Biochemist: The target is a Lentilactobacillus antitoxin, a ribbon-helix-helix domain protein: MLLQETKDYIKDVLLPDRMNGYNSANDIAVEVLDDIEFFGEGDELSRPTRLARNIAANRKEFTDYVVKAFQDVEADNGSD

The starting antibody Fv, with heavy (HC) and light (LC) chains each numbered sequentially, is: VH: QVQLQQPGAELVKPGASVKLSCKASGYEFEWYYMHWVKQRPGHGLEWIGEINSFYGRLNYNEKIQKKATLTADKSSSTAFMQLSSLTSEDSAVYYCARKGLFQGMDVWGAGTTVTVSS VL: DILLTQSPAILSVSPGERVSFSCRASQSVRKVLHWYQQRTNGSPRLLIKYASESVSGIPSRFSGSGSGTDFTLSINSVESEDIANYYCQQGFKGPSTFGSGTKLEIK

Structure prediction before any mutation:
Amino acid sequence: MLLQETKDYIKDVLLPDRMNGYNSANDIAVEVLDDIEFFGEGDELSRPTRLARNIAANRKEFTDYVVKAFQDVEADNGSD
Amino acid sequence: QVQLQQPGAELVKPGASVKLSCKASGYEFEWYYMHWVKQRPGHGLEWIGEINSFYGRLNYNEKIQKKATLTADKSSSTAFMQLSSLTSEDSAVYYCARKGLFQGMDVWGAGTTVTVSS
Amino acid sequence: DILLTQSPAILSVSPGERVSFSCRASQSVRKVLHWYQQRTNGSPRLLIKYASESVSGIPSRFSGSGSGTDFTLSINSVESEDIANYYCQQGFKGPSTFGSGTKLEIK
């Protein structure tokens, strides 16, 4: 199950970060999961490491959440 | 170990074009976004655009009127920025910087000083 | 474009003092705000990412806080090597923008 902390980070940090170049919810889901495969050896107390482990353990829930939350972030960000 | 190498200086004439390089080493070049940033004396930092060759992403600061064209060569791990129709306003230091998904712009080149002589 | 206003333009402090840098955004950038140090003739160096997250290799005396429109970078005990310009950057809305900068001087 995705932690509330992880959901908040996705919505407040990852999805709104327009300097990641993504254009759709599917893009960000793919890119985040790919990047986590390379990032998995960070400090265990680091927020990115803990978040990455929580997402990696809950890939389907993460993908579903990203699709749902992406619309909220697009409304706040405006036009690309 | 992670490095971005940029030429130190370019002297060019008004109206010409220049192609600036940023050679990456010590990491998986295609996985990271490469960003470009302009710094004029007294004008601060200005974001130009980003490119990622693995996902085929390319985004520009549209306020810069397509002054720049970004490309990348995966085989040489090199990102390029071509600046066209140069004027004195294009005289600046141009940085490349990489960005990962959970990161800010964490590795920067030393910058290339472009001087457009009138 | 989202305007980032940094204040003050110059901070002048003694070694060992705590110093805080302010960055205010013209509209919410959520947590997508980063801090950079640039020494004279140097490249920018990432200090703090996403408002408050630590960066590997950066001294623990640097910290960040804020969300939305008001952000703060702090150095809890300034050292002489911290003489530099400090910039905030938002990545929330294209184009990404940088603040005007704050210069840190040591008296």
């Amino acid at each position: 199950m995705l932690l509330q902390e992880t959901k908040d980070y996705i919505k407040d940090v990852l999805l709104p970060d327009r300097m990641n170049g993504y254009n759709s919810a599917n893009d960000i889901a793919v890119e985040v999961l790919d990047d986590i495969e390379f990032f998995g050896e960070g400090d265990e107390l680091s927020r990115p490491t803990r978040l990455a482990r929580n997402i990696a353990a809950n890939r389907k829930e993460f993908t579903d959440y990203v699709v749902k939350a992406f619309q909220d972030v697009e409304a706040d960000n405006g036009s690309d | 170990q992670v490095q971005l190498q940029q030429p130190g200086a370019e002297l060019v004439k008004p109206g010409a074009s220049v192609k600036l390089s940023c050679k990456a080493s010590g990491y998986e070049f295609e996985w990271y976004y490469m960003h470009w940033v302009k710094q004029r004396p007294g004008h601060g930092l200005e974001w130009i655009g980003e490119i990622n060759s693995f996902y085929g992403r390319l985004n520009y600061n549209e306020k810069i009127q397509k002054k720049a064209t970004l490309t990348a060569d995966k085989s040489s791990s090199t990102a390029f920025m071509q600046l066209s129709s140069l004027t004195s306003e294009d005289s600046a230091v141009y940085y490349c910087a990489r960005k990962g998904l959970f990161q800010g712009m964490d590795v920067w080149g030393a910058g290339t000083t472009v001087t457009v002589s009138s | 474009d989202i305007l980032l206003t940094q204040s003050p333009a110059i901070l002048s402090v003694s070694p060992g003092e705590r110093v805080s840098f302010s960055c205010r955004a013209s509209q919410s950038v959520r947590k997508v705000l980063h801090w950079y140090q640039q020494r004279t003739n140097g490249s920018p160096r990432l200090l703090i990412k996403y408002a408050s997250e630590s960066v590997s290799g950066i001294p623990s005396r640097f910290s960040g806080s804020g969300s939305g429109t008001d952000f703060t970078l702090s150095i809890n005990s300034v050292e002489s090597e911290d003489i530099a310009n400090y910039y905030c950057q938002q990545g929330f809305k294209g184009p990404s923008t940088f603040g005007s900068g704050t210069k840190l001087e040591i008296k």

Structural biologist: All structures and shifts in binding here are computed, not measured.

Biochemist: Does LC Tyr50Asn + LC Phe92Trp do anything to binding?

Structural biologist: Yes, it is predicted to weaken it greatly. LC Tyr50 packs on target Val13 and Asp17, hydrogen-bonding to the latter, while LC Phe92 rests on target Pro16 and Asn77. The variant has no reliable pose. Asparagine may cover too little, or tryptophan may be too bulky.

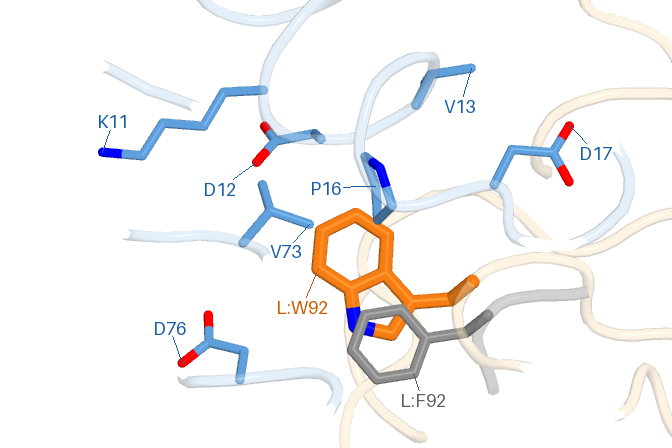
LC Phe92Trp overlaid on the earlier pose near target Pro16 and Val73, with the old side chain gray, the new orange and target residues blue. In every panel, a dashed line is a polar contact in that particular model; the description keeps to bonds found in a majority of the models.

Biochemist: Would HC Asn52Arg + LC Tyr50Phe compromise the hold?

Structural biologist: Unlikely; the predicted hold tightens, making this the baseline. HC Asn52 has no steady contact, whereas arginine forms salt bridges with target Glu31 and Asp35. LC Phe50 keeps the packing without the hydrogen bond. Matching that acidic patch plausibly helps, though neither change is isolated.

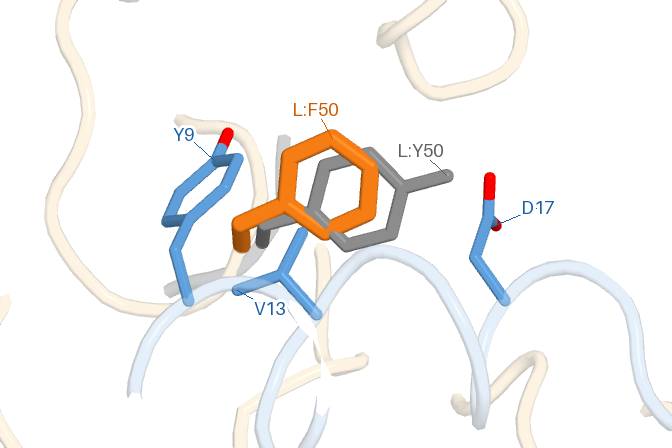
LC Tyr50Phe with target Tyr9, Val13 and Asp17.

Biochemist: True or false: HC Tyr33Arg + LC Phe92Tyr changes binding very little.

Structural biologist: False; predicted binding deteriorates. HC Tyr33 hydrogen-bonds to target Tyr22 and Glu31; arginine loses both bonds and sits near target Arg18, probably repelling it. LC Tyr92 keeps its packing and adds a hydrogen bond to target Asn77.

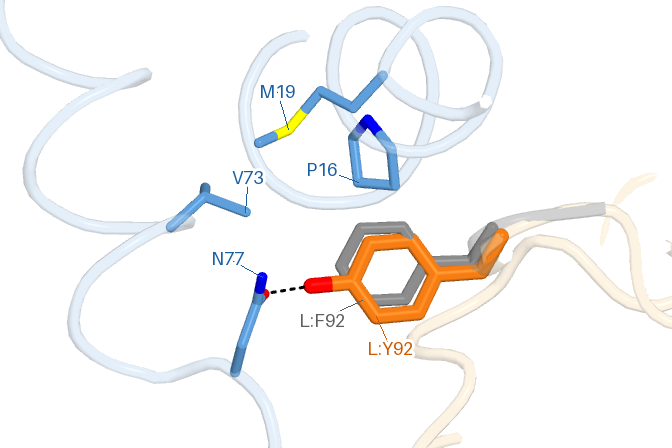
LC Phe92Tyr with target Pro16, Val73 and Asn77.

Biochemist: How does HC Gln103Ile + LC Phe50Tyr compare with the baseline?

Structural biologist: Its predicted affinity falls far short. HC position 103 only grazes the target either way. LC Tyr50 regains its hydrogen bond to target Asp17 but loses the ring's packing, and LC Arg30 loses its salt bridge to target Asp12.

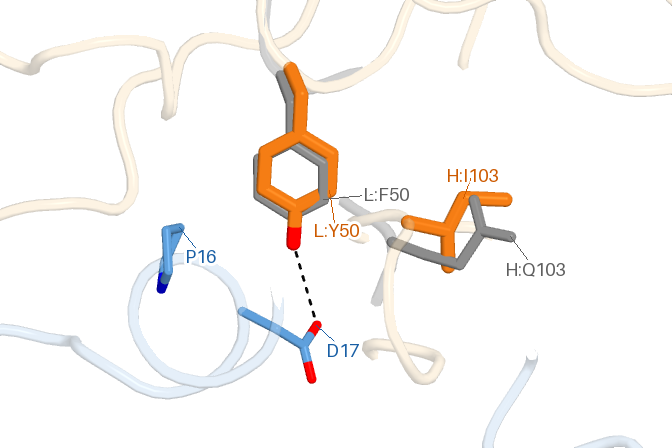
LC Phe50Tyr + HC Gln103Ile near target Pro16 and Asp17, with the old binder overlaid on the new pose.

Biochemist: Does HC Arg52Lys + LC Val32Tyr affect binding?

Structural biologist: Yes, it sharply weakens modelled binding, leaving no dependable pose. Lysine may not span target Glu31 and Asp35 as arginine does, and tyrosine may crowd target Pro16 and Asp17, where the compact LC Val32 fits.

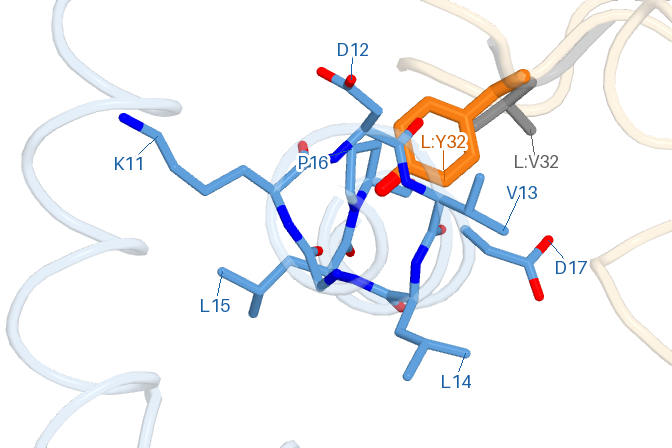
LC Val32Tyr overlaid on the earlier pose near target Pro16 and Asp17.

Biochemist: Would HC Lys99Asp + HC Leu101Ile loosen the hold?

Structural biologist: Yes, severely in the prediction, and the pose becomes uncertain. HC Lys99 in CDR-H3 pairs with target Asp17, so aspartate would turn attraction into repulsion. Isoleucine could also disturb the packing of HC Leu101 on target Asp35 and Phe38.

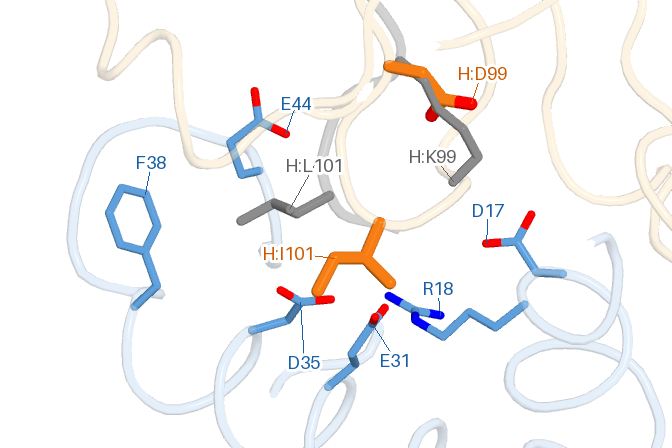
HC Lys99Asp + HC Leu101Ile overlaid on the earlier pose near target Asp17, Asp35 and Phe38.

Biochemist: True or false: HC Leu101Val + LC Ser52Phe hardly alters binding.

Structural biologist: False; computed binding drops steeply. The shorter valine keeps target Asp35 but trades Phe38 for Phe39. LC position 52 goes from no steady contact to brushing target Arg47, and neighboring LC Glu53 loses its hold on target Tyr9.

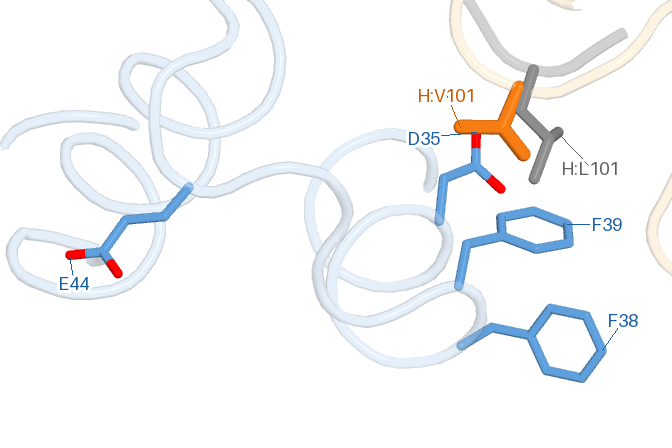
HC Leu101Val with target Asp35, Phe38 and Phe39.

Biochemist: Where does LC Arg30Lys + LC Gly91Lys + LC Phe92Tyr stand?

Structural biologist: Far below the baseline in predicted affinity. LC Arg30 bridges target Asp12 and Asp76 and packs on Pro16; lysine keeps only the Asp76 bridge. LC Lys91 and Tyr92 add hydrogen bonds to the target's Asp17 backbone and Asn77, respectively, but LC Lys31 loses target Asp12, suggesting that CDR-L1 loosens.

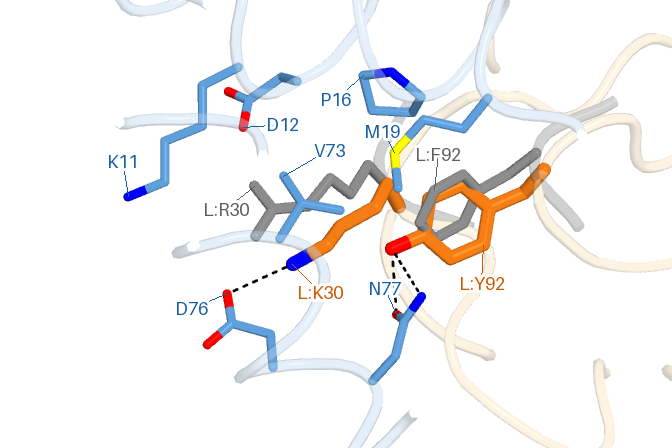
LC Arg30Lys + LC Phe92Tyr with target Asp12, Asp76 and Asn77.

Biochemist: Does LC Ser28Gly + LC Lys31Tyr + LC Phe92Trp alter binding?

Structural biologist: Yes, predicted binding is much weaker, with no trustworthy pose. LC Ser28 has no steady contact, but LC Lys31 packs on target Asp12 and Val13, and LC Phe92 on target Pro16 and Val73. Larger rings may fit poorly there.

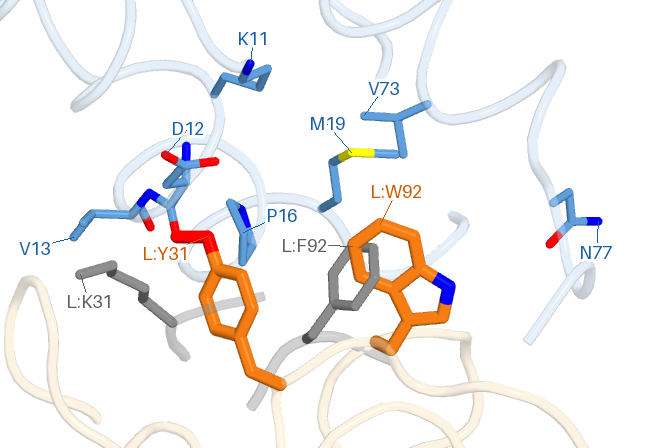
LC Lys31Tyr + LC Phe92Trp with target Asp12, Val13 and Pro16.

Biochemist: Would HC Asn59Ala + HC Phe102Leu compromise the hold?

Structural biologist: Yes, the modelled hold suffers badly, and no clear pose emerges. HC Asn59 only skims the target, whereas HC Phe102 nestles among target Leu14, Asp35, Ile36 and Leu45. Leucine may underfill that largely hydrophobic site.

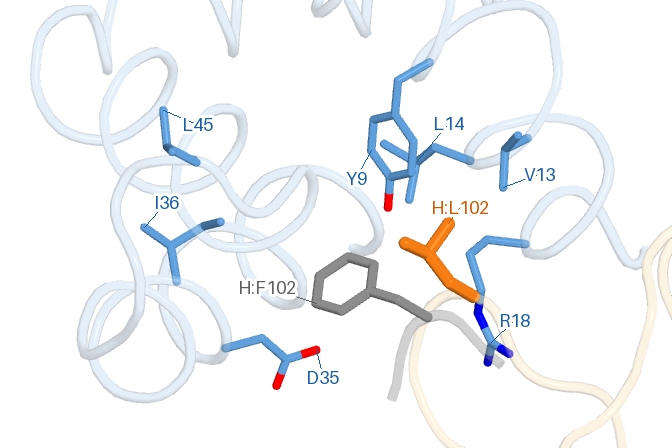
HC Phe102Leu with target Leu14, Asp35, Ile36 and Leu45.

Biochemist: True or false: HC Gln103Ser + LC Phe92Tyr + LC Lys93Arg leaves binding much the same.

Structural biologist: False; predicted binding improves, and this becomes the baseline. LC Tyr92 and Arg93 keep their packing, and each adds a hydrogen bond to target Asn77. HC Ser103 remains peripheral, while the HC Leu101 backbone now bonds to target Arg18. Tyr92 also appears in weaker variants, so credit belongs to the combination.

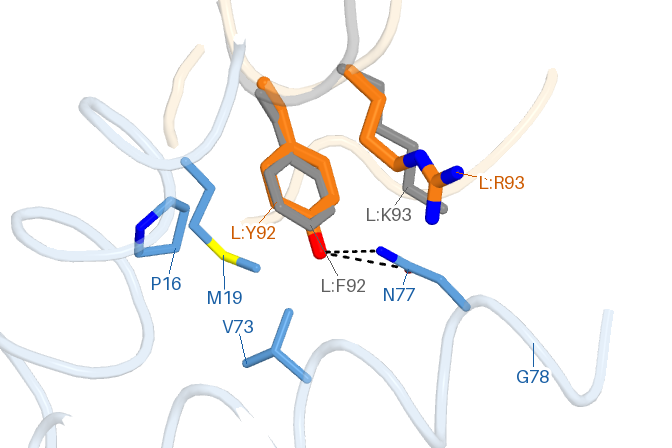
LC Phe92Tyr + LC Lys93Arg with target Pro16, Val73 and Asn77.

Biochemist: How does HC Lys99Gly + LC Tyr92Trp compare?

Structural biologist: It is predicted to fall far short, without a credible pose. Glycine cannot form the salt bridge to target Asp17, and tryptophan lacks the hydroxyl available for target Asn77. Tryptophan here again accompanies an unsettled pose, though never as the sole change.

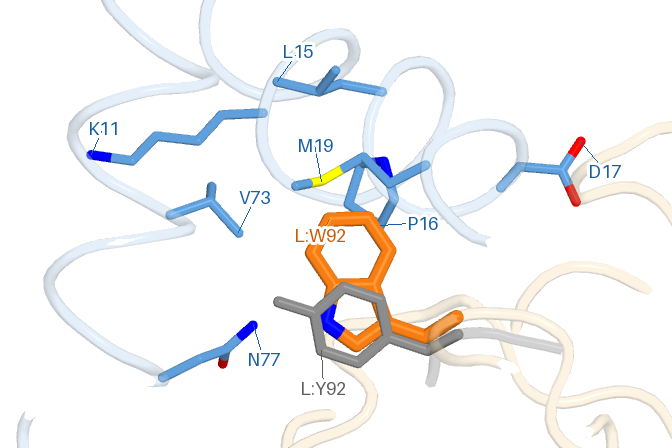
LC Tyr92Trp overlaid on the earlier pose near target Pro16, Val73 and Asn77.

Biochemist: Does LC Phe50Leu + LC Gly91Arg do anything to binding?

Structural biologist: Yes, it greatly weakens computed binding. Leucine scarcely reaches target Val13 and Asp17, which the ring covers. Arginine bonds to the target's Asp17 backbone where glycine makes only glancing contact, but, as with lysine earlier, its bulk may disturb the fit.

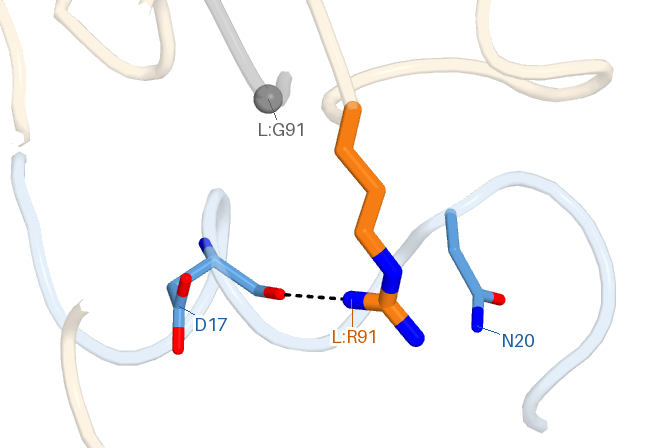
LC Gly91Arg with target Asp17 and Asn20.

Biochemist: Would HC Tyr33Asn + LC Pro95Lys loosen the hold?

Structural biologist: Unlikely; the predicted hold tightens, giving a new baseline. HC Tyr33 by now only brushes target Tyr22, and neither new residue makes steady contact, so direct contacts don't explain the gain. It may be indirect: LC Gln27 and Ser28 now reach target Asn77, although HC Tyr55 loses its bond to target Asp34.

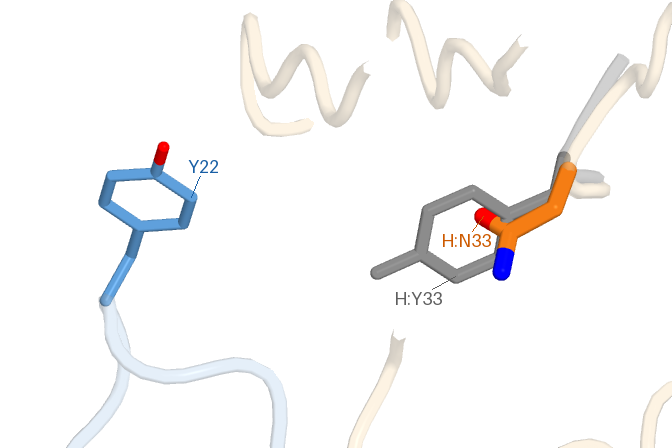
HC Tyr33Asn with target Tyr22.

Biochemist: True or false: HC Leu101Ile + LC Tyr92Val + LC Arg93Ser changes binding very little.

Structural biologist: False; modelled binding declines. Isoleucine loses target Phe38. Valine keeps target Pro16 but drops the hydrogen bond that LC Tyr92 now makes to target Asp76. Serine retains backbone bonding but lacks arginine's reach to target Val73 and Glu74.

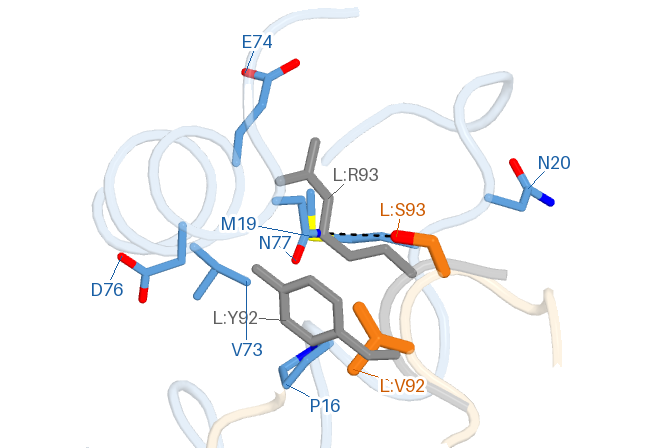
LC Tyr92Val + LC Arg93Ser with target Pro16, Glu74 and Asp76.

Biochemist: How does HC Tyr55Ile + LC Arg93Ser compare with the baseline?

Structural biologist: Its predicted affinity is far lower. Isoleucine hardly meets target Glu31, on which tyrosine packs, and serine again gives up target Val73 and Glu74. HC Trp31 also loses its hydrogen bond to target Asp35, so both chains seem to suffer.

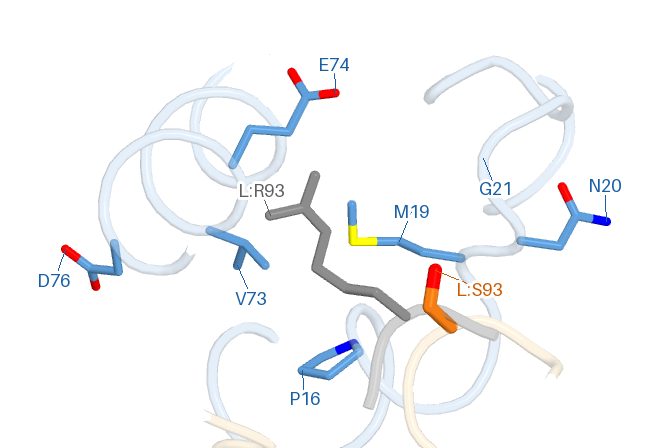
LC Arg93Ser with target Pro16, Val73 and Glu74.

Biochemist: Does HC Tyr32Phe + LC Arg30Gly affect binding?

Structural biologist: Yes, it is predicted to weaken it. The HC ring shifts from target Phe38 to Phe39. Glycine forfeits the salt bridges to target Asp12 and Asp76 and the packing on Lys11 and Pro16, probably the greater loss.

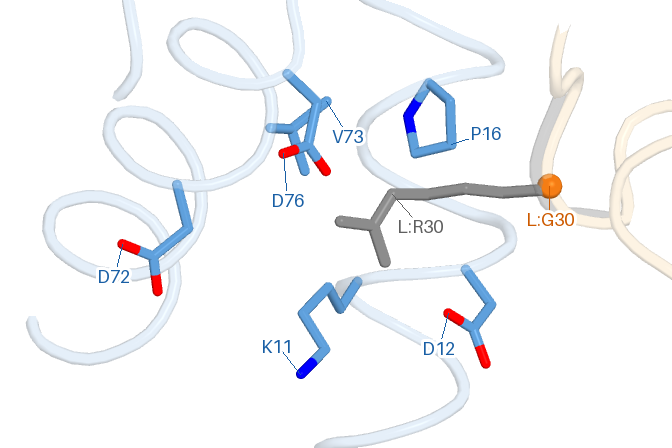
LC Arg30Gly with target Asp12, Pro16 and Asp76.

Biochemist: Which design comes out best, and what does this target want?

Structural biologist: The best carries HC Tyr33Asn + HC Asn52Arg + HC Gln103Ser + LC Tyr50Phe + LC Phe92Tyr + LC Lys93Arg + LC Pro95Lys. It has a confidently modelled interface and far better predicted binding than the start: VH: QVQLQQPGAELVKPGASVKLSCKASGYEFEWYNMHWVKQRPGHGLEWIGEIRSFYGRLNYNEKIQKKATLTADKSSSTAFMQLSSLTSEDSAVYYCARKGLFSGMDVWGAGTTVTVSS VL: DILLTQSPAILSVSPGERVSFSCRASQSVRKVLHWYQQRTNGSPRLLIKFASESVSGIPSRFSGSGSGTDFTLSINSVESEDIANYYCQQGYRGKSTFGSGTKLEIK

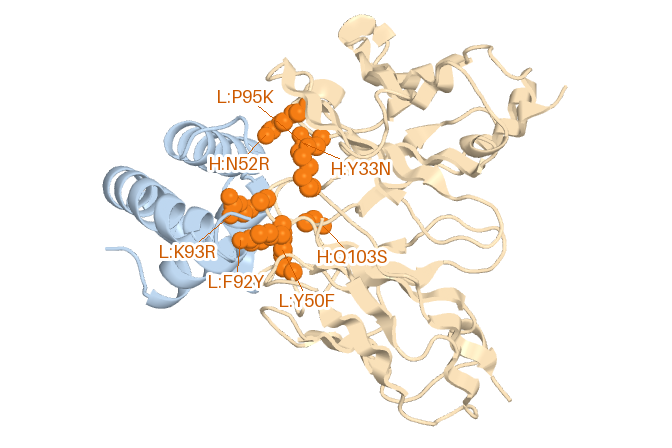
The whole final complex, with the target pale blue, the binder pale orange and side chains differing from the start as orange spheres.

The predictions favor positive charges facing the target's acids: HC Arg52 for Glu31 and Asp35, HC Lys99 for Asp17, and LC Arg30 for Asp12 and Asp76. For packing, they favor HC Leu101 against target Phe38 and Phe39, HC Phe102 against target Leu14, HC Tyr55 against target Glu31 and LC Phe50 over target Val13. LC Tyr92 and Arg93 combine packing with hydrogen bonds around target Pro16 and Val73 to Asp76.

They disfavor shrinking these anchors, beta-branched residues at HC 101, arginine at HC 33 near target Arg18, bulk at LC 32 or 91, and tryptophan at LC 92. Because the changes always come in groups, each single-position preference remains an inference.